# Designing a minibinder against a PaaD-like protein

How do you grip a surface where oily side chains sit right beside charged ones? A binder has to cover the first kind without stranding the second away from water. That was the problem posed by this site on a PaaD-like protein (DUF59) from Arcticibacter, involved in Fe-S cluster assembly. Every structure and binding outcome here was computed rather than measured.

The target sequence: MKEFDIRDQSSFKELEIIENLRTVLDPELQINVIDMGLIYHIDLSEELRIRIEMTLSSSHCPMGEAILQSVKNCLEEAYPGYEVVVDLVWEPNWTYENITEEGRRQLGR

The starting 85-residue minibinder: GLSREEKVRRGLEELRRAAQKHPRRKKILNIVIDQLIELLKAIEGGDDEDYEELKEILENNIASMSENSRDIKEIIQRILDELNQ

Predicted structure:
């Protein structure tokens, strides 16, 4: 949390969204989408709208749509009344180096 | 009654206990705890403008908190209700 400002209200909501997303697992690896490094941007600039820019570990992953829908469902349940938009992006391309230290630990099991 | 300082200190104790019980929420709770510590500093320093700013930030955080944080919202709301009396 290098850039968190306790007086910035949008930073607080972004942090809470991140913590909710830790409950959403990649169905193939069973590592949450935050620790997989799949979440690129959380956009809160519009009222009652959460826009997530995220990627997938492979463009050919058959479970990709399920992951996107799980992110959307997670945030819709956490924030009733919000419009949740999940945008799939491929730039920058995801690599194994995006996985956090915690994600790598879980993979070594 | 309790002074504003005593109300905030009591709230800090309650939130610290909640943080021990809810490890997944500990990061969010620590942020609120830090905001309350800054609120306490504003009270002790007689900085009414900073006090009102920090109180507004806490009110806005409650309004934006997810359904998964309802017990935390209730604790913070209680603290704010006491301060507004």

The binder met the target with its second and third helices and the loop after them. Each trial mutated the current lead, initially this design, and was compared with it.

## D50S and S66P

We begin with D50S and S66P, which decreased predicted affinity. The binder's Asp50, in helix 3, had formed a salt bridge with target Arg7, while Ser66, in the loop, hydrogen-bonded to target Glu16. Serine lacks the charge, and proline cannot donate hydrogen bonds. Either might have mattered, but no reliable complex emerged.

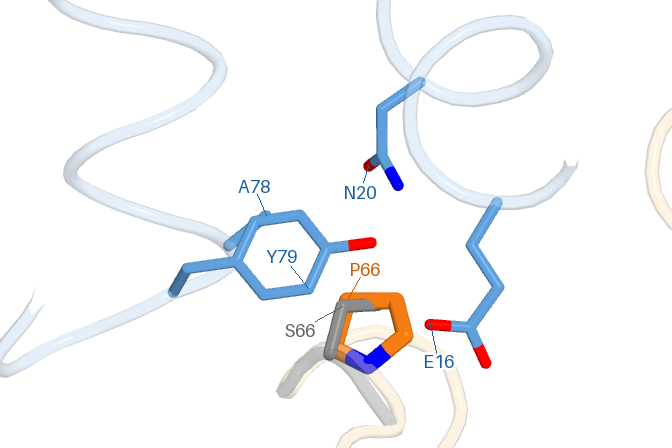
S66P near target Glu16, Asn20, Ala78 and Tyr79, with the old side chain gray, the new one orange and target residues blue. Here and below, any dashes link polar atoms that lie close in one sampled model; the description keeps to bonds found in a majority of the models.

## E67Q

E67Q left predicted affinity essentially unchanged and was not kept. This loop residue held target Ala78 backbone to backbone, a bond that glutamine preserved while also touching target Pro80. The charge apparently mattered little.

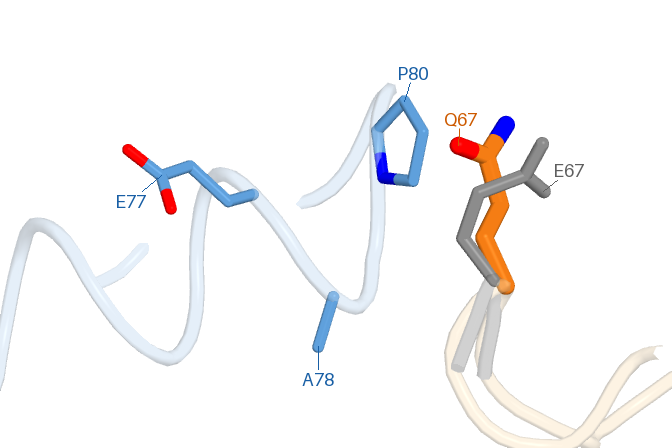
E67Q beside target Glu77, Ala78 and Pro80.

## I31R and M65F

Together, I31R and M65F were expected to hurt. Ile31, in helix 2, had rested against target Phe4 and Phe12, and the loop's Met65 against target Phe12 and Glu16. Charge in an oily patch, or a rigid ring replacing a flexible chain, could explain why the model found no convincing placement.

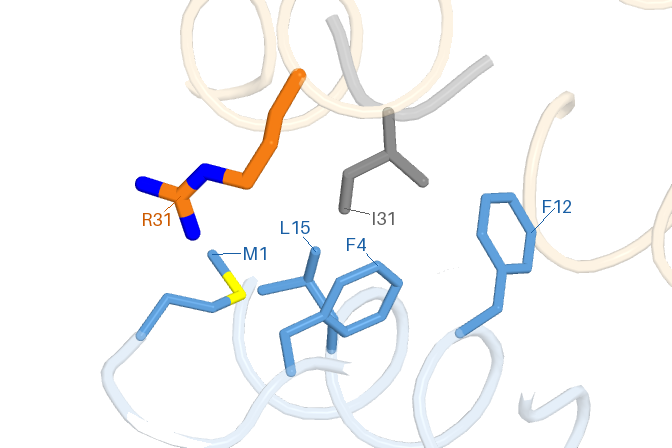
I31R, overlaid on the earlier pose, near target Phe4, Phe12 and Leu15.

## R24K and S66H

Predicted affinity also fell with R24K and S66H, leaving the binding mode uncertain. Arg24, in helix 2, had only grazed the target. Ser66 lay close against target Glu16, Ala78 and Tyr79, where a histidine ring may not have fitted.

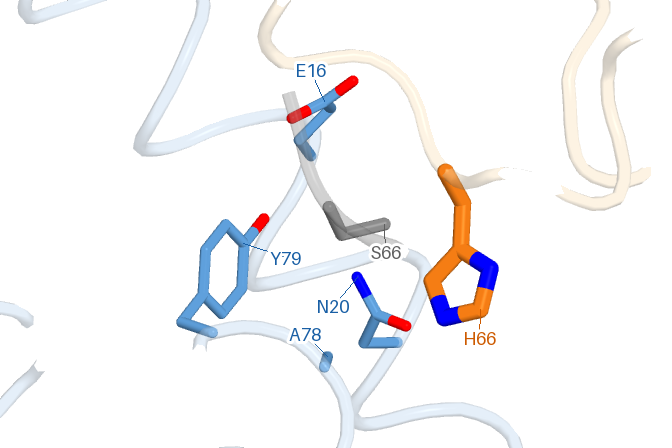
S66H among target Glu16, Asn20, Ala78 and Tyr79.

## E67K and S69R

With E67K and S69R, predicted affinity increased sharply, and this became the current lead. Lys67 kept the backbone bond to target Ala78 and touched Pro80. Where Ser69 had hydrogen-bonded to target Glu16, arginine formed a salt bridge and also bonded to Asn20. The loop's gains plausibly outweighed some lost helix 2 contacts, though both mutations share the credit.

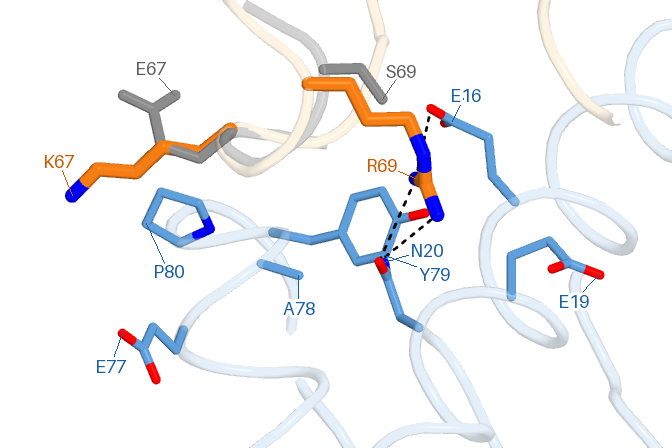
E67K and S69R facing target Glu16, Asn20, Ala78 and Pro80.

## R69K

So would any positive charge do? R69K alone greatly decreased predicted affinity. Lysine retained the salt bridge to target Glu16 but lost the hydrogen bond to Asn20, and binder contacts with target Lys13 and Glu19 lapsed. Arginine's broad guanidinium group probably mattered because it could serve two partners at once.

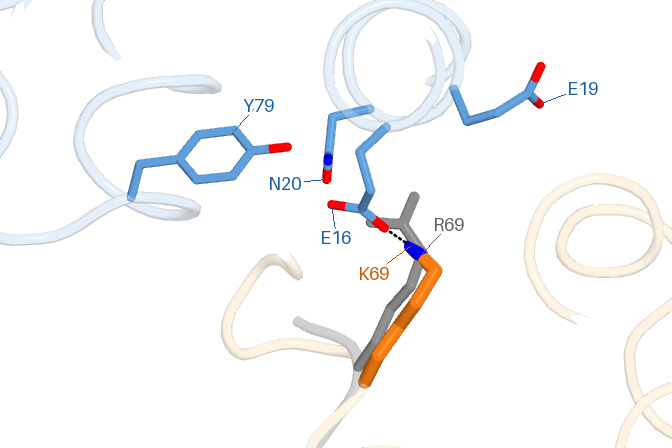
R69K near target Glu16, Glu19 and Asn20.

## I31P and K67N

I31P with K67N was expected to hurt badly, and gave no dependable complex. Ile31 had been covering target Phe4, Phe12 and Leu15, and proline could have disrupted both that cover and helix 2. Asparagine could in principle retain Lys67's backbone bond, making proline the likelier cause.

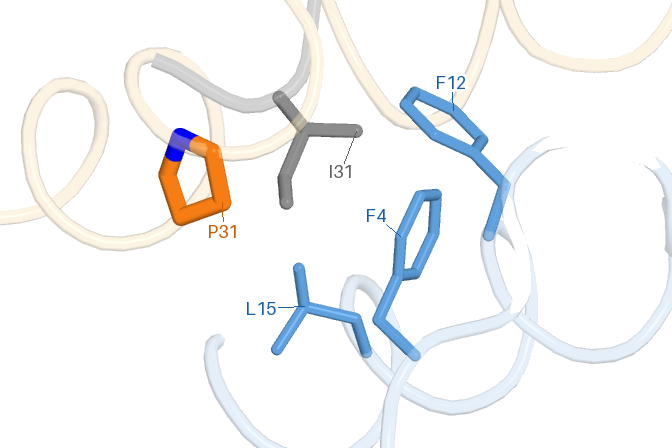
I31P, overlaid on the earlier pose, beside target Phe4, Phe12 and Leu15.

## S64E and S66N

A steep drop in predicted affinity followed S64E and S66N. Ser64, ending helix 3, had hydrogen-bonded to target Lys13, and Ser66 to target Glu16 and Asn20. Larger side chains may have crowded this region, but the model could not settle on an arrangement.

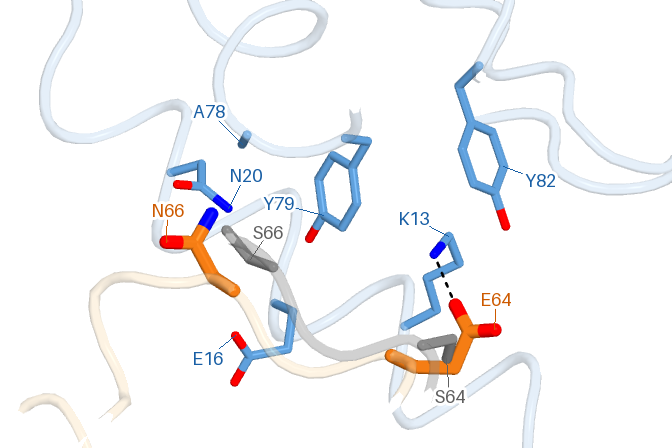
S64E and S66N near target Lys13, Glu16, Asn20 and Tyr79.

## D34F and Q35M

D34F and Q35M, both in helix 2, decreased predicted affinity. Asp34 had scarcely reached target Ile6, whereas phenylalanine lay against Phe4 and Ile6. Methionine met Ile6, as glutamine had. These contacts do not explain the decline.

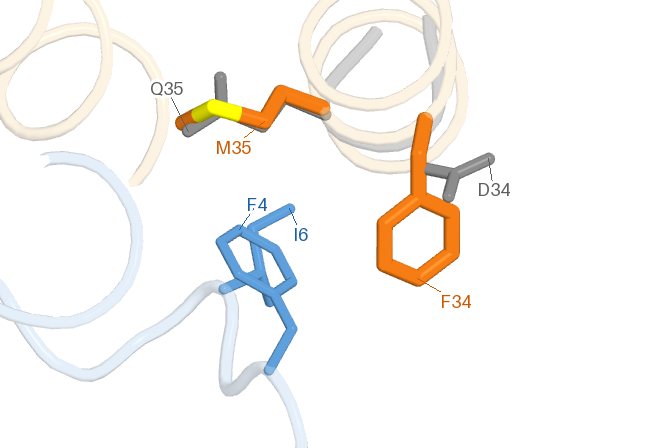
D34F and Q35M beside target Phe4 and Ile6.

## I28P and N61L

The pair I28P and N61L lowered predicted affinity severely, with no trustworthy placement. Ile28 had nestled against target Phe12, Leu15 and Glu16, and Asn61 met Phe12 from helix 3. Proline may have distorted helix 2, although leucine could also have contributed.

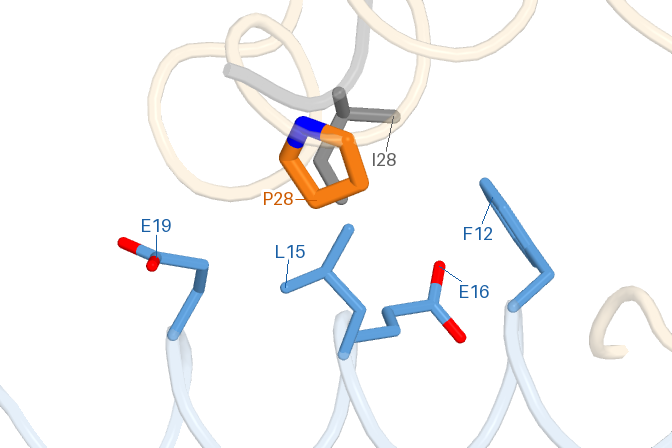
I28P near target Phe12, Leu15, Glu16 and Glu19.

## K67E and I75E

K67E and I75E were expected to help, and their variant became the current lead. The restored Glu67 kept the backbone bond to target Ala78 and lay against both Ala78 and Pro80. Position 75, in helix 4, made no lasting target contact before or after. Such modest contact changes leave the cause unclear.

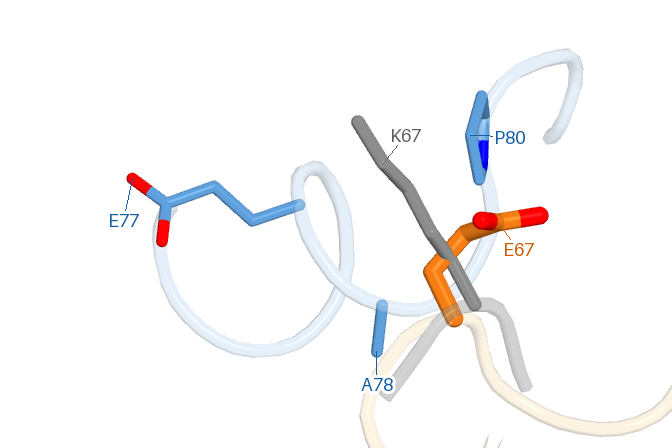
K67E beside target Glu77, Ala78 and Pro80.

## E53I and R69P

Predicted affinity plunged with E53I and R69P. Glu53, in helix 3, had only brushed target Arg7, and isoleucine made no lasting contact. Proline gave up Arg69's bonds to target Glu16 and Asn20, while the binder's Ser64, Ser66 and Asn68 also lost hydrogen bonds. That suggests arginine supported the surrounding network.

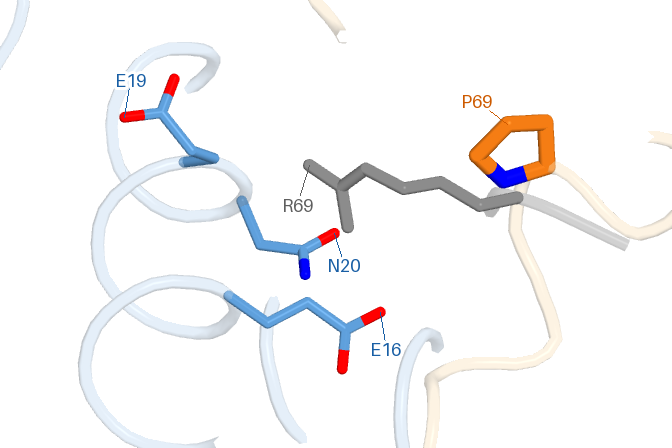
R69P near target Glu16, Glu19 and Asn20.

## E38D and I57V

E38D and I57V brought a large decrease in predicted affinity. Asp38, in helix 2, hardly reached target Ile6, which glutamate had contacted. Val57, in helix 3, still met target Arg7 but lost Gln9. Each side chain was one carbon smaller, so reach may have been the problem.

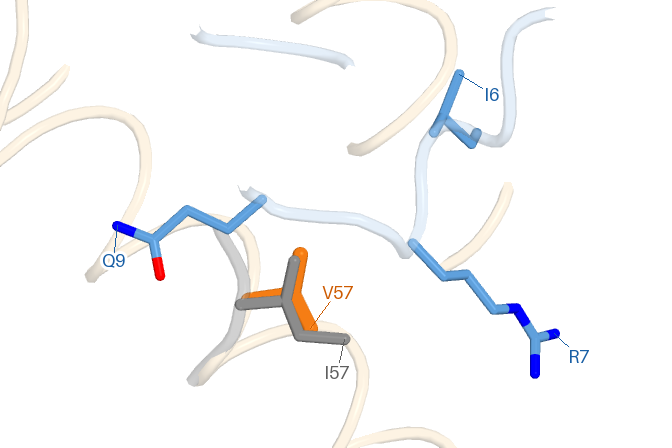
I57V near target Ile6, Arg7 and Gln9.

## I31L

I31L increased predicted affinity substantially and was carried forward as the current lead. Leucine touched the same target residues as isoleucine: Phe4, Phe12 and Leu15. Nearby, the binder's Asp34 now met target Phe4, and Glu38 regained a salt bridge to target Arg7, although Ile57 lost target Gln9. Leucine branches farther from the backbone and favors helices, which may have seated helix 2 better.

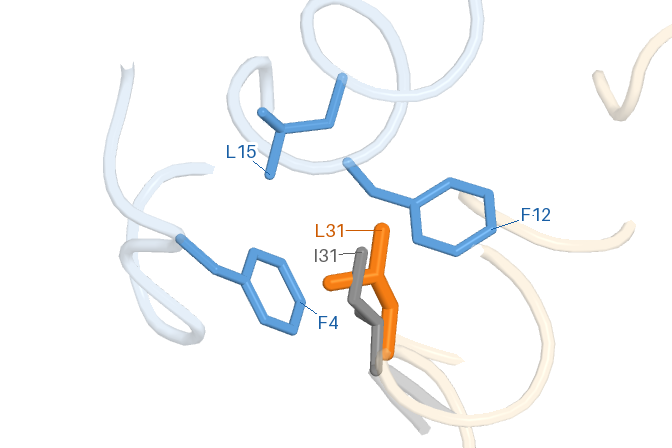
I31L against target Phe4, Phe12 and Leu15.

## N61L and I72V

N61L and I72V were expected to hurt considerably. Residue 61 exchanged its contact with target Phe12 for Gln9, while position 72, in helix 4, remained without steady target contact. The binder's Leu31 lost target Phe4, and Lys27 its salt bridge to target Glu19, suggesting a shifted interface.

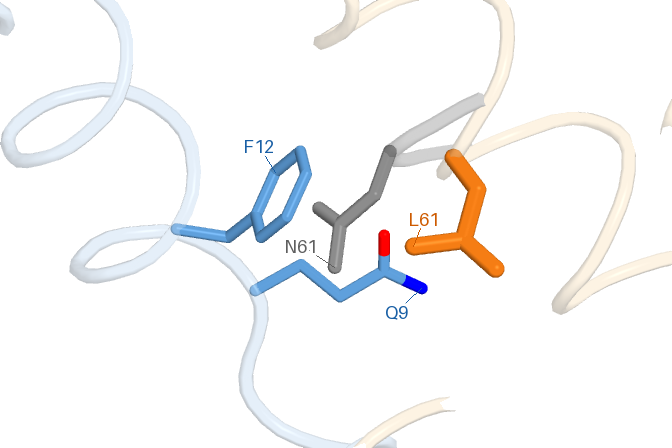
N61L near target Gln9 and Phe12.

## E38F and L54E

With E38F and L54E, predicted affinity fell steeply. Phe38 touched target Ile6 and Arg7 but could not keep glutamate's salt bridge. In helix 3, Glu54 supplied one to Arg7, replacing leucine's nonpolar contact. Moving the charge apparently unsettled helix 2, since Ile28 lost target Phe12 and Leu31 lost target Phe4, though either mutation could be responsible.

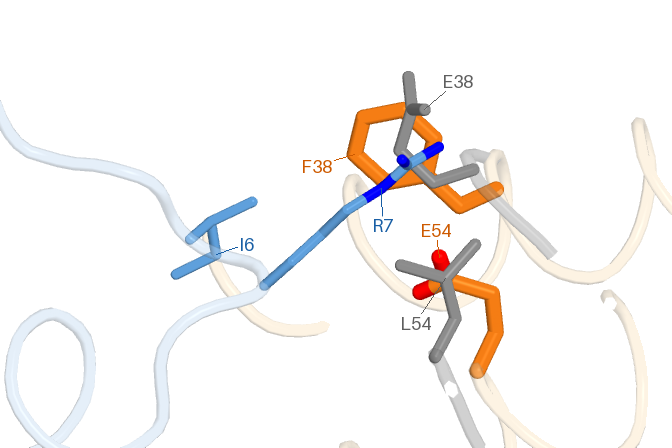
E38F and L54E around target Ile6 and Arg7.

## S64V and R69H

S64V and R69H decreased predicted affinity. Valine kept only the backbone hydrogen bond to target Lys13. Histidine, shorter than arginine and mostly neutral, hydrogen-bonded to target Glu16 without the salt bridge or the bond to Asn20. Both losses plausibly contributed.

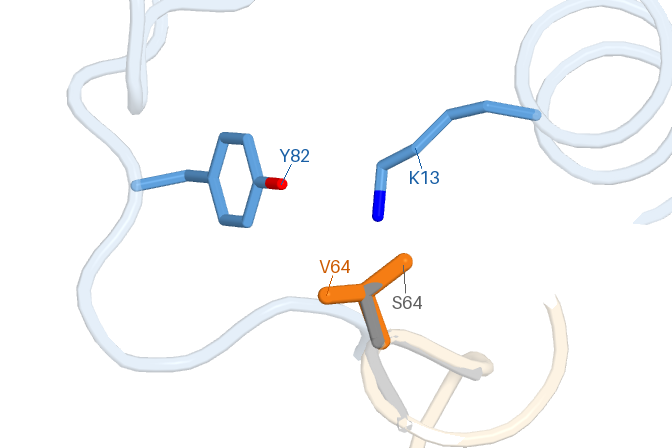
S64V near target Lys13 and Tyr82.

## What the predictions favor

The best design overall carried I31L, S69R and I75E. Its interface was modelled with confidence, and its predicted affinity was far above the starting design's.

The final sequence: GLSREEKVRRGLEELRRAAQKHPRRKKILNLVIDQLIELLKAIEGGDDEDYEELKEILENNIASMSENRRDIKEEIQRILDELNQ

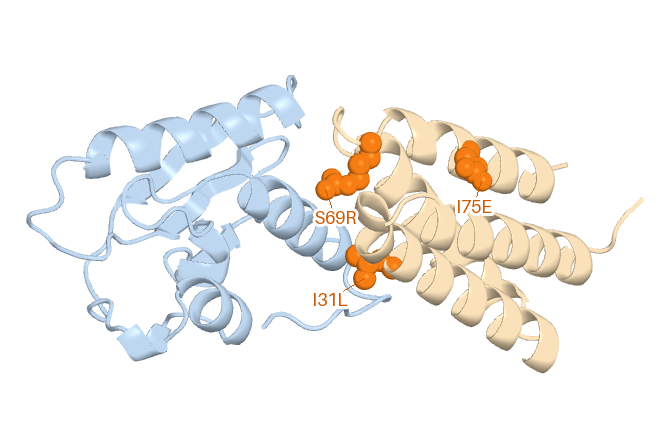
The final complex, with the target pale blue, the binder pale orange and side chains that differ from the start as orange spheres.

So what does this target want? The predictions favor nonpolar cover for its Phe4, Phe12 and Leu15, supplied by the binder's Ile28, Val32, Met65 and especially Leu31. They favor arginine at binder position 69, engaging both target Glu16 and Asn20. Single mutations support the choices at 31 and 69 directly.

More tentatively, they favor serines at binder positions 64 and 66 for hydrogen bonding, and Asn61 beside target Phe12. Around target Arg7, they favor the acidic Glu38 and Asp50 with the nonpolar Leu54 and Ile57. Position 67 bonds through its backbone and appears more tolerant.

The changes to avoid, judging mostly from paired mutations, are prolines in the binding helix or loop, positive charge at 31, bulk at 64 or 66, and shorter side chains at 38 and 57. Across this site, the predictions favor shape and reach over simply adding charge or hydrophobic surface.